# Side-chain swaps in a minibinder against a bacterial rubrerythrin diiron-binding domain-containing protein

Target, a bacterial rubrerythrin diiron-binding domain-containing protein: MPSEKFDPLSGFAEIERLVARVYFRFSHLFLDRSELRDFWWEMAREEEQHAAILLACKAFIENYDDENLDPSISHEKAAEVTAQLTSYLNRGTPSIGVEEAFKIALEIETSEIDVIYGKLLQLGGPKIAQTLENIGVPASVQRQKLKAALRRFCSDPELLAAAQAL

Starting minibinder: QVYVSNILFVVDILIPVVEKKIKKKKGSSSSEVSQLFILVDLMTVKVDNSDDDDDEKDEAKKKLEKLKKLLKKLQ

Backbone model:
Amino acid sequence: MPSEKFDPLSGFAEIERLVARVYFRFSHLFLDRSELRDFWWEMAREEEQHAAILLACKAFIENYDDENLDPSISHEKAAEVTAQLTSYLNRGTPSIGVEEAFKIALEIETSEIDVIYGKLLQLGGPKIAQTLENIGVPASVQRQKLKAALRRFCSDPELLAAAQAL
Amino acid sequence: QVYVSNILFVVDILIPVVEKKIKKKKGSSSSEVSQLFILVDLMTVKVDNSDDDDDEKDEAKKKLEKLKKLLKKLQ
């Protein structure tokens, strides 16, 4: 039925809100460590911005041909990513430690979410995409913030090696 | 880098979209309205921090205030 058509802008905006929920939970878990609390708070706020930007994209894109969408922008991919994020929300609370929180963030920030976000912004054309991308905090800036935070707060050699790839 | 003229372009598209939603009185969720307020706040910060022409910044601030008032009607 036409009313059940997957809307990728709404679907991936909800995914960005789920990422924000993961990061807000980390901010809450580390309330008594102000630098960690503030780091996770800012990361969460940035993901809320991404969700708002995707919903704003709907105003600029009256019609798009979903048959020509990148195959990675699909209901199935959205469900897969949603299940992964939901599993993070259910995992280990309140027992999760600092390094486990950073492991989860690394998995999120190296996933397809940021690539799909960029592709969705392009649906309105390059002028709109450039404007919206720069109104929020770009994924590249978030990755550099995560890299710096990993170096500062983590000591696991595998985590630090993964941070270099960011 | 985002310029005030780019923000004006975005806001000029958003205002009639929100006006149409108000006229219909349906289809707007509290989540959608909250997200649009977030976007307006982001654009306002960008305009306030811009080195662009003062007349252009004043125009953008006026339109952003109009958009904010329209969004309050959707709440």

All structures and binding effects described here were computed rather than measured.

1. The swaps p.Phe9Ile and p.Lys46Trp, made in the starting design, were predicted to hurt binding severely. In the template, Phe9 on binder helix 1 lay against target Lys127 and Ile128, while Lys46 on helix 2 touched target Ile135 and hydrogen-bonded to the backbone of Asn134. The mutant could not be placed reliably on the target. A rigid indole may have been a poor substitute for the flexible lysine, but the two swaps were not separated. Neither was kept.

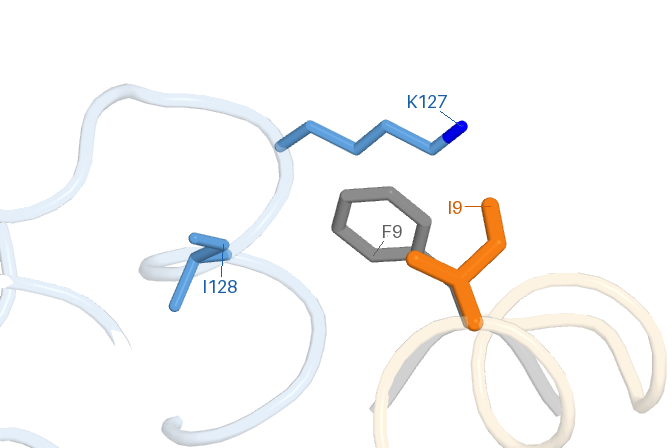
The p.Phe9Ile swap near target Lys127 and Ile128, with the mutant laid onto the template's pose (old side chain gray, new orange, target residues blue). In every panel, a dashed line is a polar contact in that particular model; the text follows the consensus of the predictions, so the two can differ.

2. In terms of predicted binding, p.Phe9His with p.Leu42Glu made the binder far inferior to the template. Leu42, on binder helix 2, had rested against target Gln49 and Ile135, and no dependable complex emerged once it and Phe9 were replaced. Burying a carboxylate beside an isoleucine is generally costly, so Glu42 was a plausible cause, though not an isolated one. The template was unchanged.

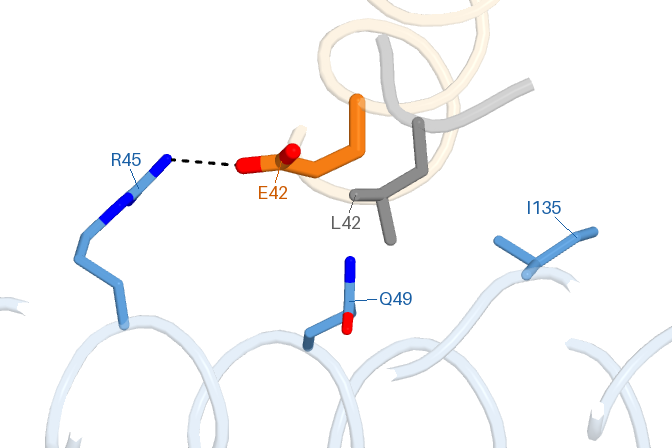
The p.Leu42Glu swap with target Arg45, Gln49 and Ile135.

3. In the mutant carrying p.Gln1Leu, p.Ile38Tyr and p.Leu42Tyr, the modelled interaction with the target was greatly weakened. Binder Gln1 had only grazed target Asn134, whereas Ile38 had met target Gln49 and Ala52, one helical turn from Leu42. The mutant's binding mode was uncertain. Two neighbouring tyrosines may have been too bulky for a surface previously covered by aliphatic side chains. All three swaps were discarded.

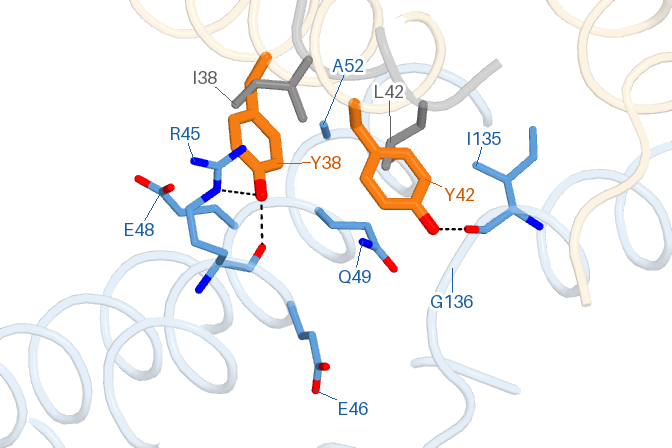
The p.Leu42Tyr and p.Ile38Tyr swaps amid target residues including Gln49, Ala52 and Ile135.

4. A mutant with p.Asn6His, p.Phe9Asp and p.Ile13Leu was built from the template and was predicted to be neither a stronger nor a weaker binder. On binder helix 1, His6 retained the contact with target Thr131, and Leu13 that with target Phe60. Asp9 exchanged the ring's nonpolar contacts for a salt bridge with target Lys127, while binder Val10 lost touch with Phe60. The charge pair may have offset the lost packing. The template was retained.

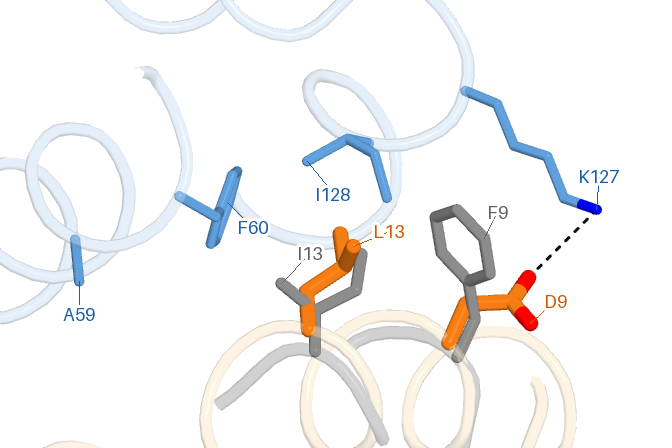
The p.Ile13Leu and p.Phe9Asp swaps with target Ala59, Phe60, Lys127 and Ile128.

5. With p.Val10Phe and p.Ile13Lys applied, binding was predicted to be maintained. Binder Val10 had touched target Phe60 and Thr131, and the larger Phe10 also reached target Ile128 and Leu132. Binder Lys13 stayed against Phe60, as its long aliphatic stem would allow, and added a hydrogen bond to target Tyr64. The extra contacts brought no evident advantage, and the swaps were not adopted.

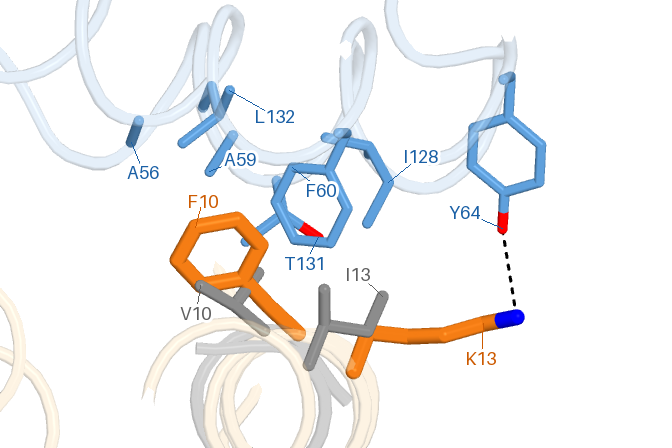
The p.Val10Phe and p.Ile13Lys swaps amid target residues including Phe60, Tyr64, Ile128, Thr131 and Leu132.

6. For p.Asn6Asp with p.Leu39Val, much tighter binding to the target was computed. Binder Asp6 lay against target Thr131, just as the asparagine had. On binder helix 2, Leu39 had contacted only target Ala56, but the shorter Val39 met Ala52, Ile53 and Ala56. A compact side chain may have let the helix settle closer to this alanine-rich surface, although a contribution from the new charge at position 6 could not be excluded. This mutant became the template.

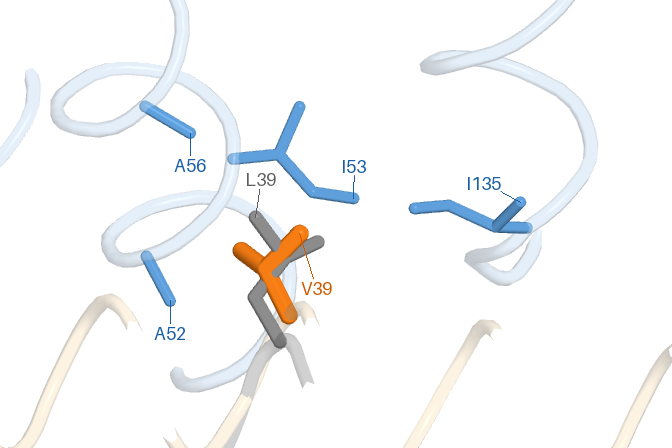
The p.Leu39Val swap with target Ala52, Ile53, Ala56 and Ile135.

7. The combination of p.Asp6Tyr, p.Phe9Trp and p.Leu14Ile appeared to hurt predicted binding badly. In the template, these helix 1 positions of the binder faced target Thr131, the Lys127 and Ile128 pair, and Phe60, respectively. No trustworthy arrangement was obtained for the mutant. Two enlarged aromatic side chains might have crowded the target, or the β-branched Ile14 might have fitted poorly against Phe60. None of the swaps was carried forward.

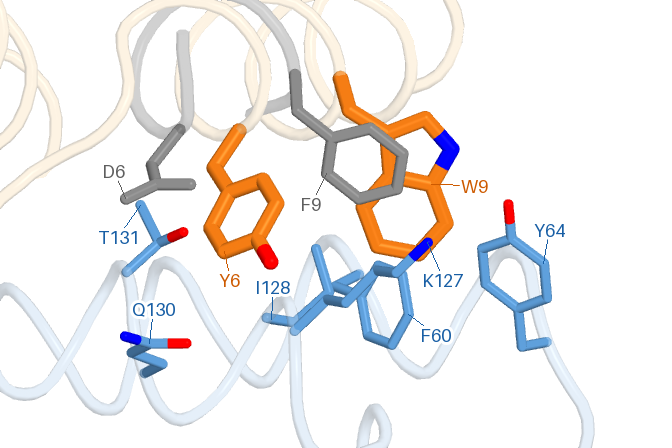
The p.Phe9Trp and p.Asp6Tyr swaps amid target residues including Lys127, Ile128 and Thr131.

8. For binding the target, p.Val17Ala with p.Ser31Ile was predicted to leave the binder on par with the template. Ala17, on binder helix 1, still reached target Ala59, suggesting that a methyl group sufficed there. Ile31, on binder helix 2, only skimmed target Arg17, as the serine had, so its added hydrophobic surface found little to cover. The template stayed as it was.

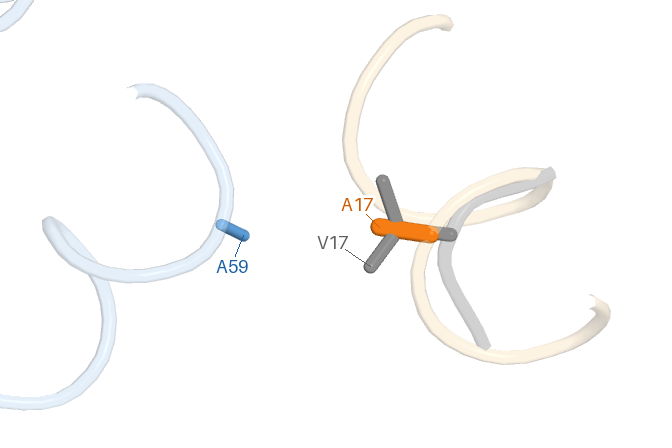
The p.Val17Ala swap beside target Ala59.

9. In the p.Leu14Thr, p.Val17Lys and p.Lys46Gln mutant, the computed interaction was sharply weakened. The replaced binder residues had lain against target Phe60, Ala59 and Ile135, respectively, and the new complex was too uncertain for contacts to be assigned. Each swap put a polar group where a hydrocarbon chain had met a nonpolar target residue, which may explain the loss without singling out any one. The mutant was set aside.

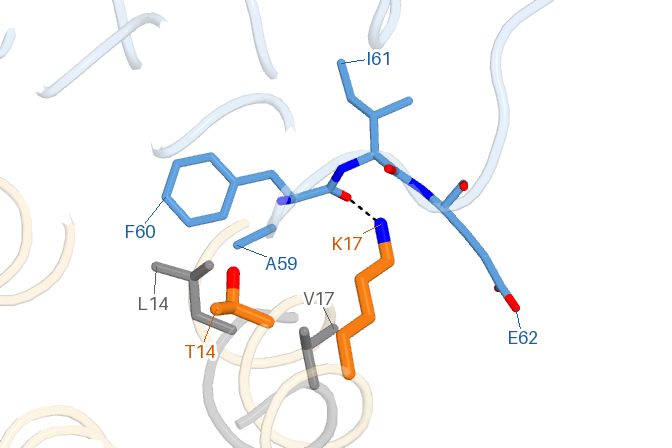
The p.Val17Lys and p.Leu14Thr swaps with target Ala59, Phe60, Ile61 and Glu62.

10. The mutant combining p.Leu8Ile, p.Val17Ala and p.Gln35Ala was predicted to be a stronger binder than its template. Binder position 8 made no persistent target contact with either side chain, and Ala17 now only brushed target Ala59. Ala35, on binder helix 2, gave up the glutamine's hydrogen bond to the backbone of target Ala52 but remained against Ala52 and Leu55. Elsewhere, binder Lys20 formed a salt bridge with target Glu62, binder Glu32 met target Lys58, and binder Ile13 reached target Ile128. Binder Phe9 lost Ile128, and Val39 lost Ala52. Since p.Val17Ala had given no gain in mutant 8, the smaller residue at 35 may have allowed a better seating, but its effect was not isolated. All three swaps entered the template.

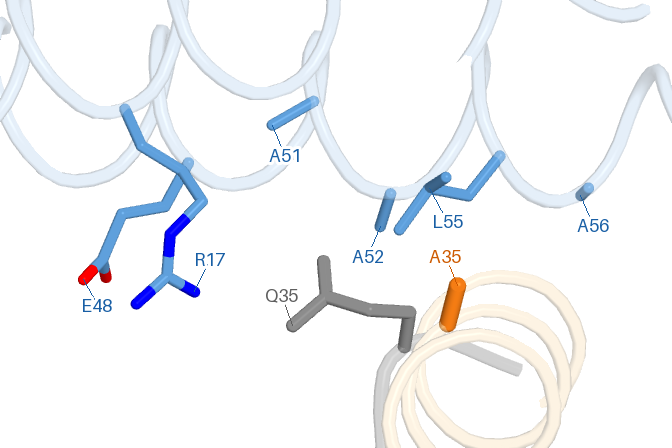
The p.Gln35Ala swap amid target residues including Ala52, Leu55 and Ala56.

11. With p.Gln1Asn and p.Leu36Phe applied, predicted binding was greatly reduced. Binder residue 1 remained in only marginal contact with target Asn134. Leu36, on binder helix 2, had rested on target Ala56, and Phe36 extended to Ala59 as well. Binder Phe9 regained target Ile128, but binder Val2 and Glu32 lost target Asn134 and Lys58, respectively. The ring may have propped the helix away from the shallow alanine surface, although these modest contact changes did not fully explain so large a drop. The swaps were dropped.

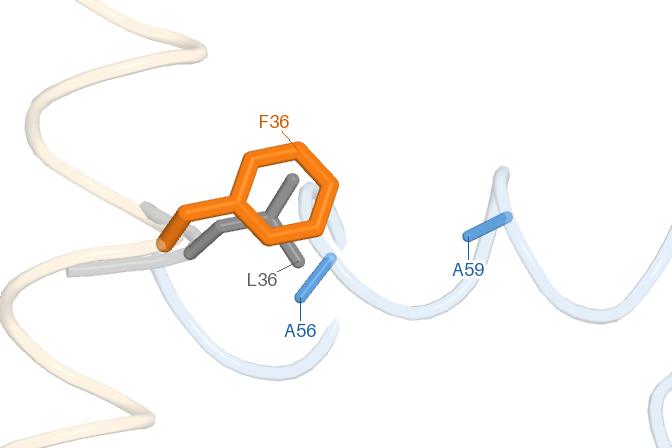
The p.Leu36Phe swap with target Ala56 and Ala59.

12. Essentially unaltered binding was computed for p.Leu14Met with p.Ile38Phe. Binder Met14, flexible and nonpolar, preserved the contact with target Phe60, and Phe38 added target Gln49 to the existing contact with Ala52. Binder Val10, Ala17 and Lys21 gained target Ile128, Phe60 and Ala59, respectively, while the salt bridge from binder Lys20 to target Glu62 disappeared. Gains and losses may have cancelled, and the template was kept. The tolerance of a ring at 38 hinted that Tyr42 had been the greater problem in mutant 3.

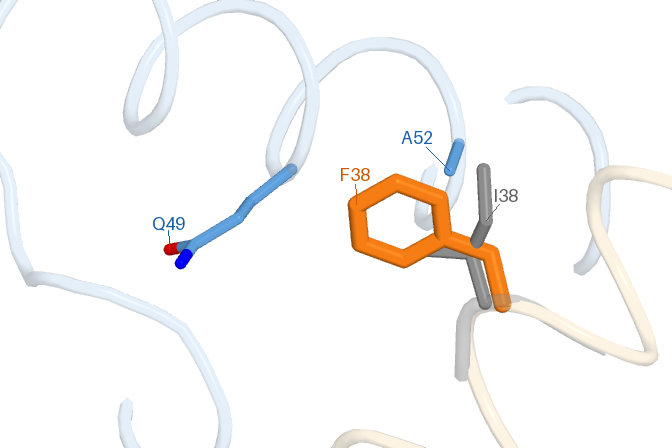
The p.Ile38Phe swap with target Gln49 and Ala52.

13. The swaps p.Ile38Thr and p.Lys68Arg seemed not to matter for predicted binding. Binder Thr38, β-branched like isoleucine but smaller and more polar, still touched target Ala52. Position 68, on binder helix 3, had no lasting contact with the target as either lysine or arginine. Neither swap was retained.

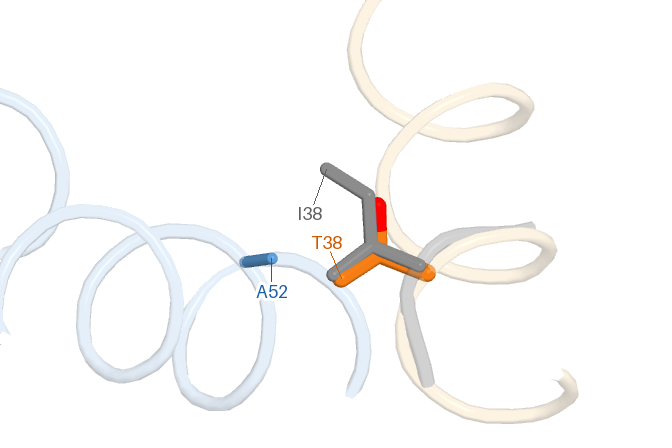
The p.Ile38Thr swap beside target Ala52.

14. In terms of modelled binding, p.Ser30Pro with p.Ile38Thr left the binder level with the template. Binder residue 30 stayed clear of the target before and after the swap, and its place near the start of helix 2 probably made proline tolerable. Thr38 again kept the contact with target Ala52, supporting the view that this position did not need a large hydrophobic group. The template was not replaced.

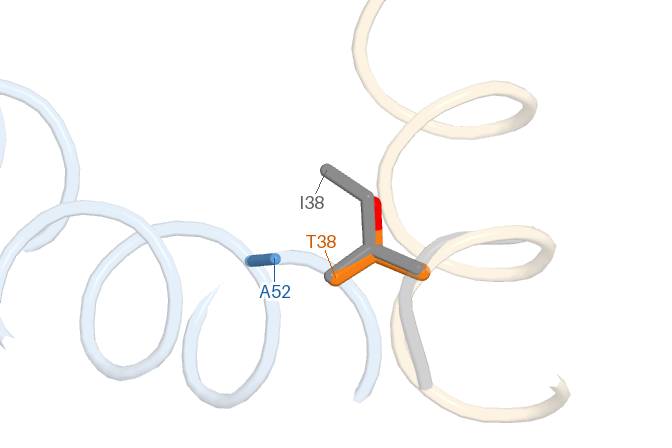
The p.Ile38Thr swap and target Ala52 in the mutant that also carried p.Ser30Pro.

15. In the p.Gln1Ser and p.Phe9His mutant, the predicted interaction was preserved. Binder Ser1, like the glutamine, scarcely reached target Asn134, and binder Val2 lost its contact with that residue. His9 gave up the phenylalanine's packing against target Lys127 and only grazed Ile128. The tolerance of histidine here, albeit in a later template, pointed toward p.Leu42Glu as the main liability in mutant 2. The swaps were not taken forward.

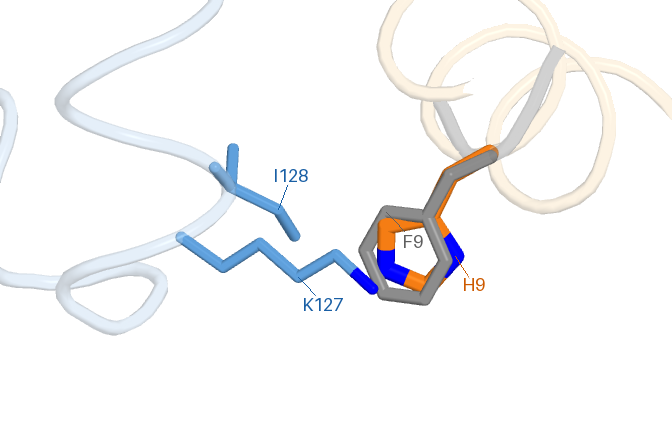
The p.Phe9His swap with target Lys127 and Ile128.

16. Built from the template, the p.Phe9Gly and p.Leu36Ala mutant was predicted to bind about equally well. Binder Gly9 made only slight contact with target Lys127, while Ala36 met target Phe60 in addition to Ala56. The binder shifted on the target: its Asp6 left Thr131 for a salt bridge with Lys127, its Ile7 reached Ile135, and its Val10 reached Lys127. Binder Val10 and Ile13 both lost target Phe60. Removing bulk apparently permitted an alternative fit of similar quality, and the template was retained.

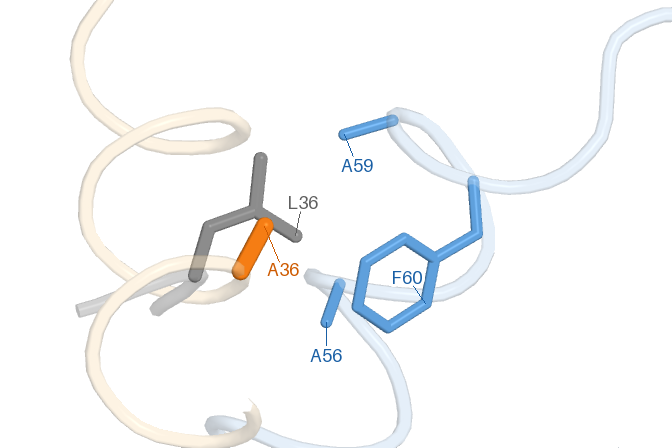
The p.Leu36Ala swap with target Ala56, Ala59 and Phe60.

17. With p.Val10Leu and p.Ile13Leu applied, binding was expected to be maintained. Binder Leu10 kept the valine's contacts with target Phe60 and Thr131. Leu13 held on to target Ile128 but lost Phe60, and binder Leu36 gained target Ala59. These conservative swaps seemed merely to redistribute nonpolar packing, and they were not adopted.

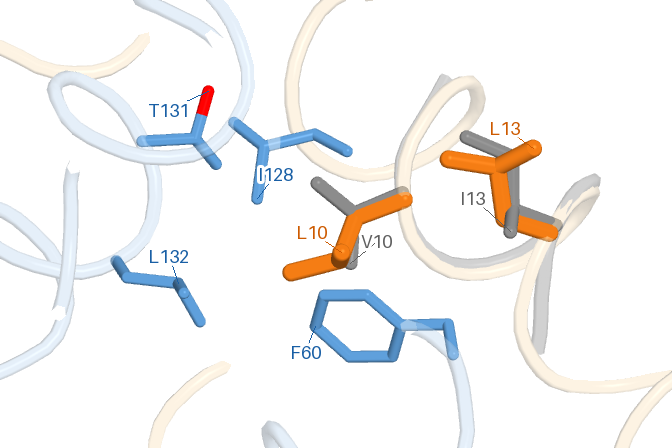
The p.Val10Leu and p.Ile13Leu swaps with target Phe60, Ile128, Thr131 and Leu132.

The best design overall was mutant 10, which carried p.Asn6Asp, p.Leu8Ile, p.Val17Ala, p.Gln35Ala and p.Leu39Val. It was predicted to bind far better than the starting design, and its interface was modelled with confidence.

Final minibinder: QVYVSDIIFVVDILIPAVEKKIKKKKGSSSSEVSALFIVVDLMTVKVDNSDDDDDEKDEAKKKLEKLKKLLKKLQ

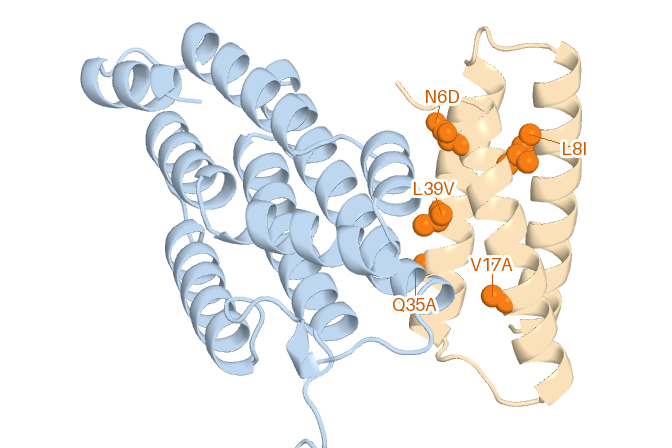
The final complex, with the target in pale blue, the binder in pale orange and the side chains that differed from the start as orange spheres.

Taken together, the predictions favored two binder helices laid over a largely nonpolar target surface. On helix 2, they favored small side chains, Ala35 and Val39, against the target patch formed by Ala52, Ile53, Leu55 and Ala56, with Leu36 alongside. Binder Leu42, Met43 and Lys46 covered target Ile135, and Lys46 also hydrogen-bonded to the backbone of Asn134. On helix 1, binder Val10, Ile13 and Leu14 supplied aliphatic packing around target Phe60, while Asp6 rested on target Thr131. At the rim, binder Lys20 and Glu32 formed salt bridges with target Glu62 and Lys58, respectively.

Binder position 9 tolerated aspartate, histidine or glycine in some combinations, position 38 accepted threonine or phenylalanine, and positions 10 and 13 also allowed some variety, all without predicted gain. The predictions disfavored mutants with glutamate or tyrosine at 42, tryptophan or glutamine at 46, β-branched residues at 14, lysine at 17, phenylalanine at 36, or large aromatics at both 6 and 9. Because every mutant carried several swaps, these assignments remained inferences. Overall, the predictions favored a close fit of compact side chains over additional bulk.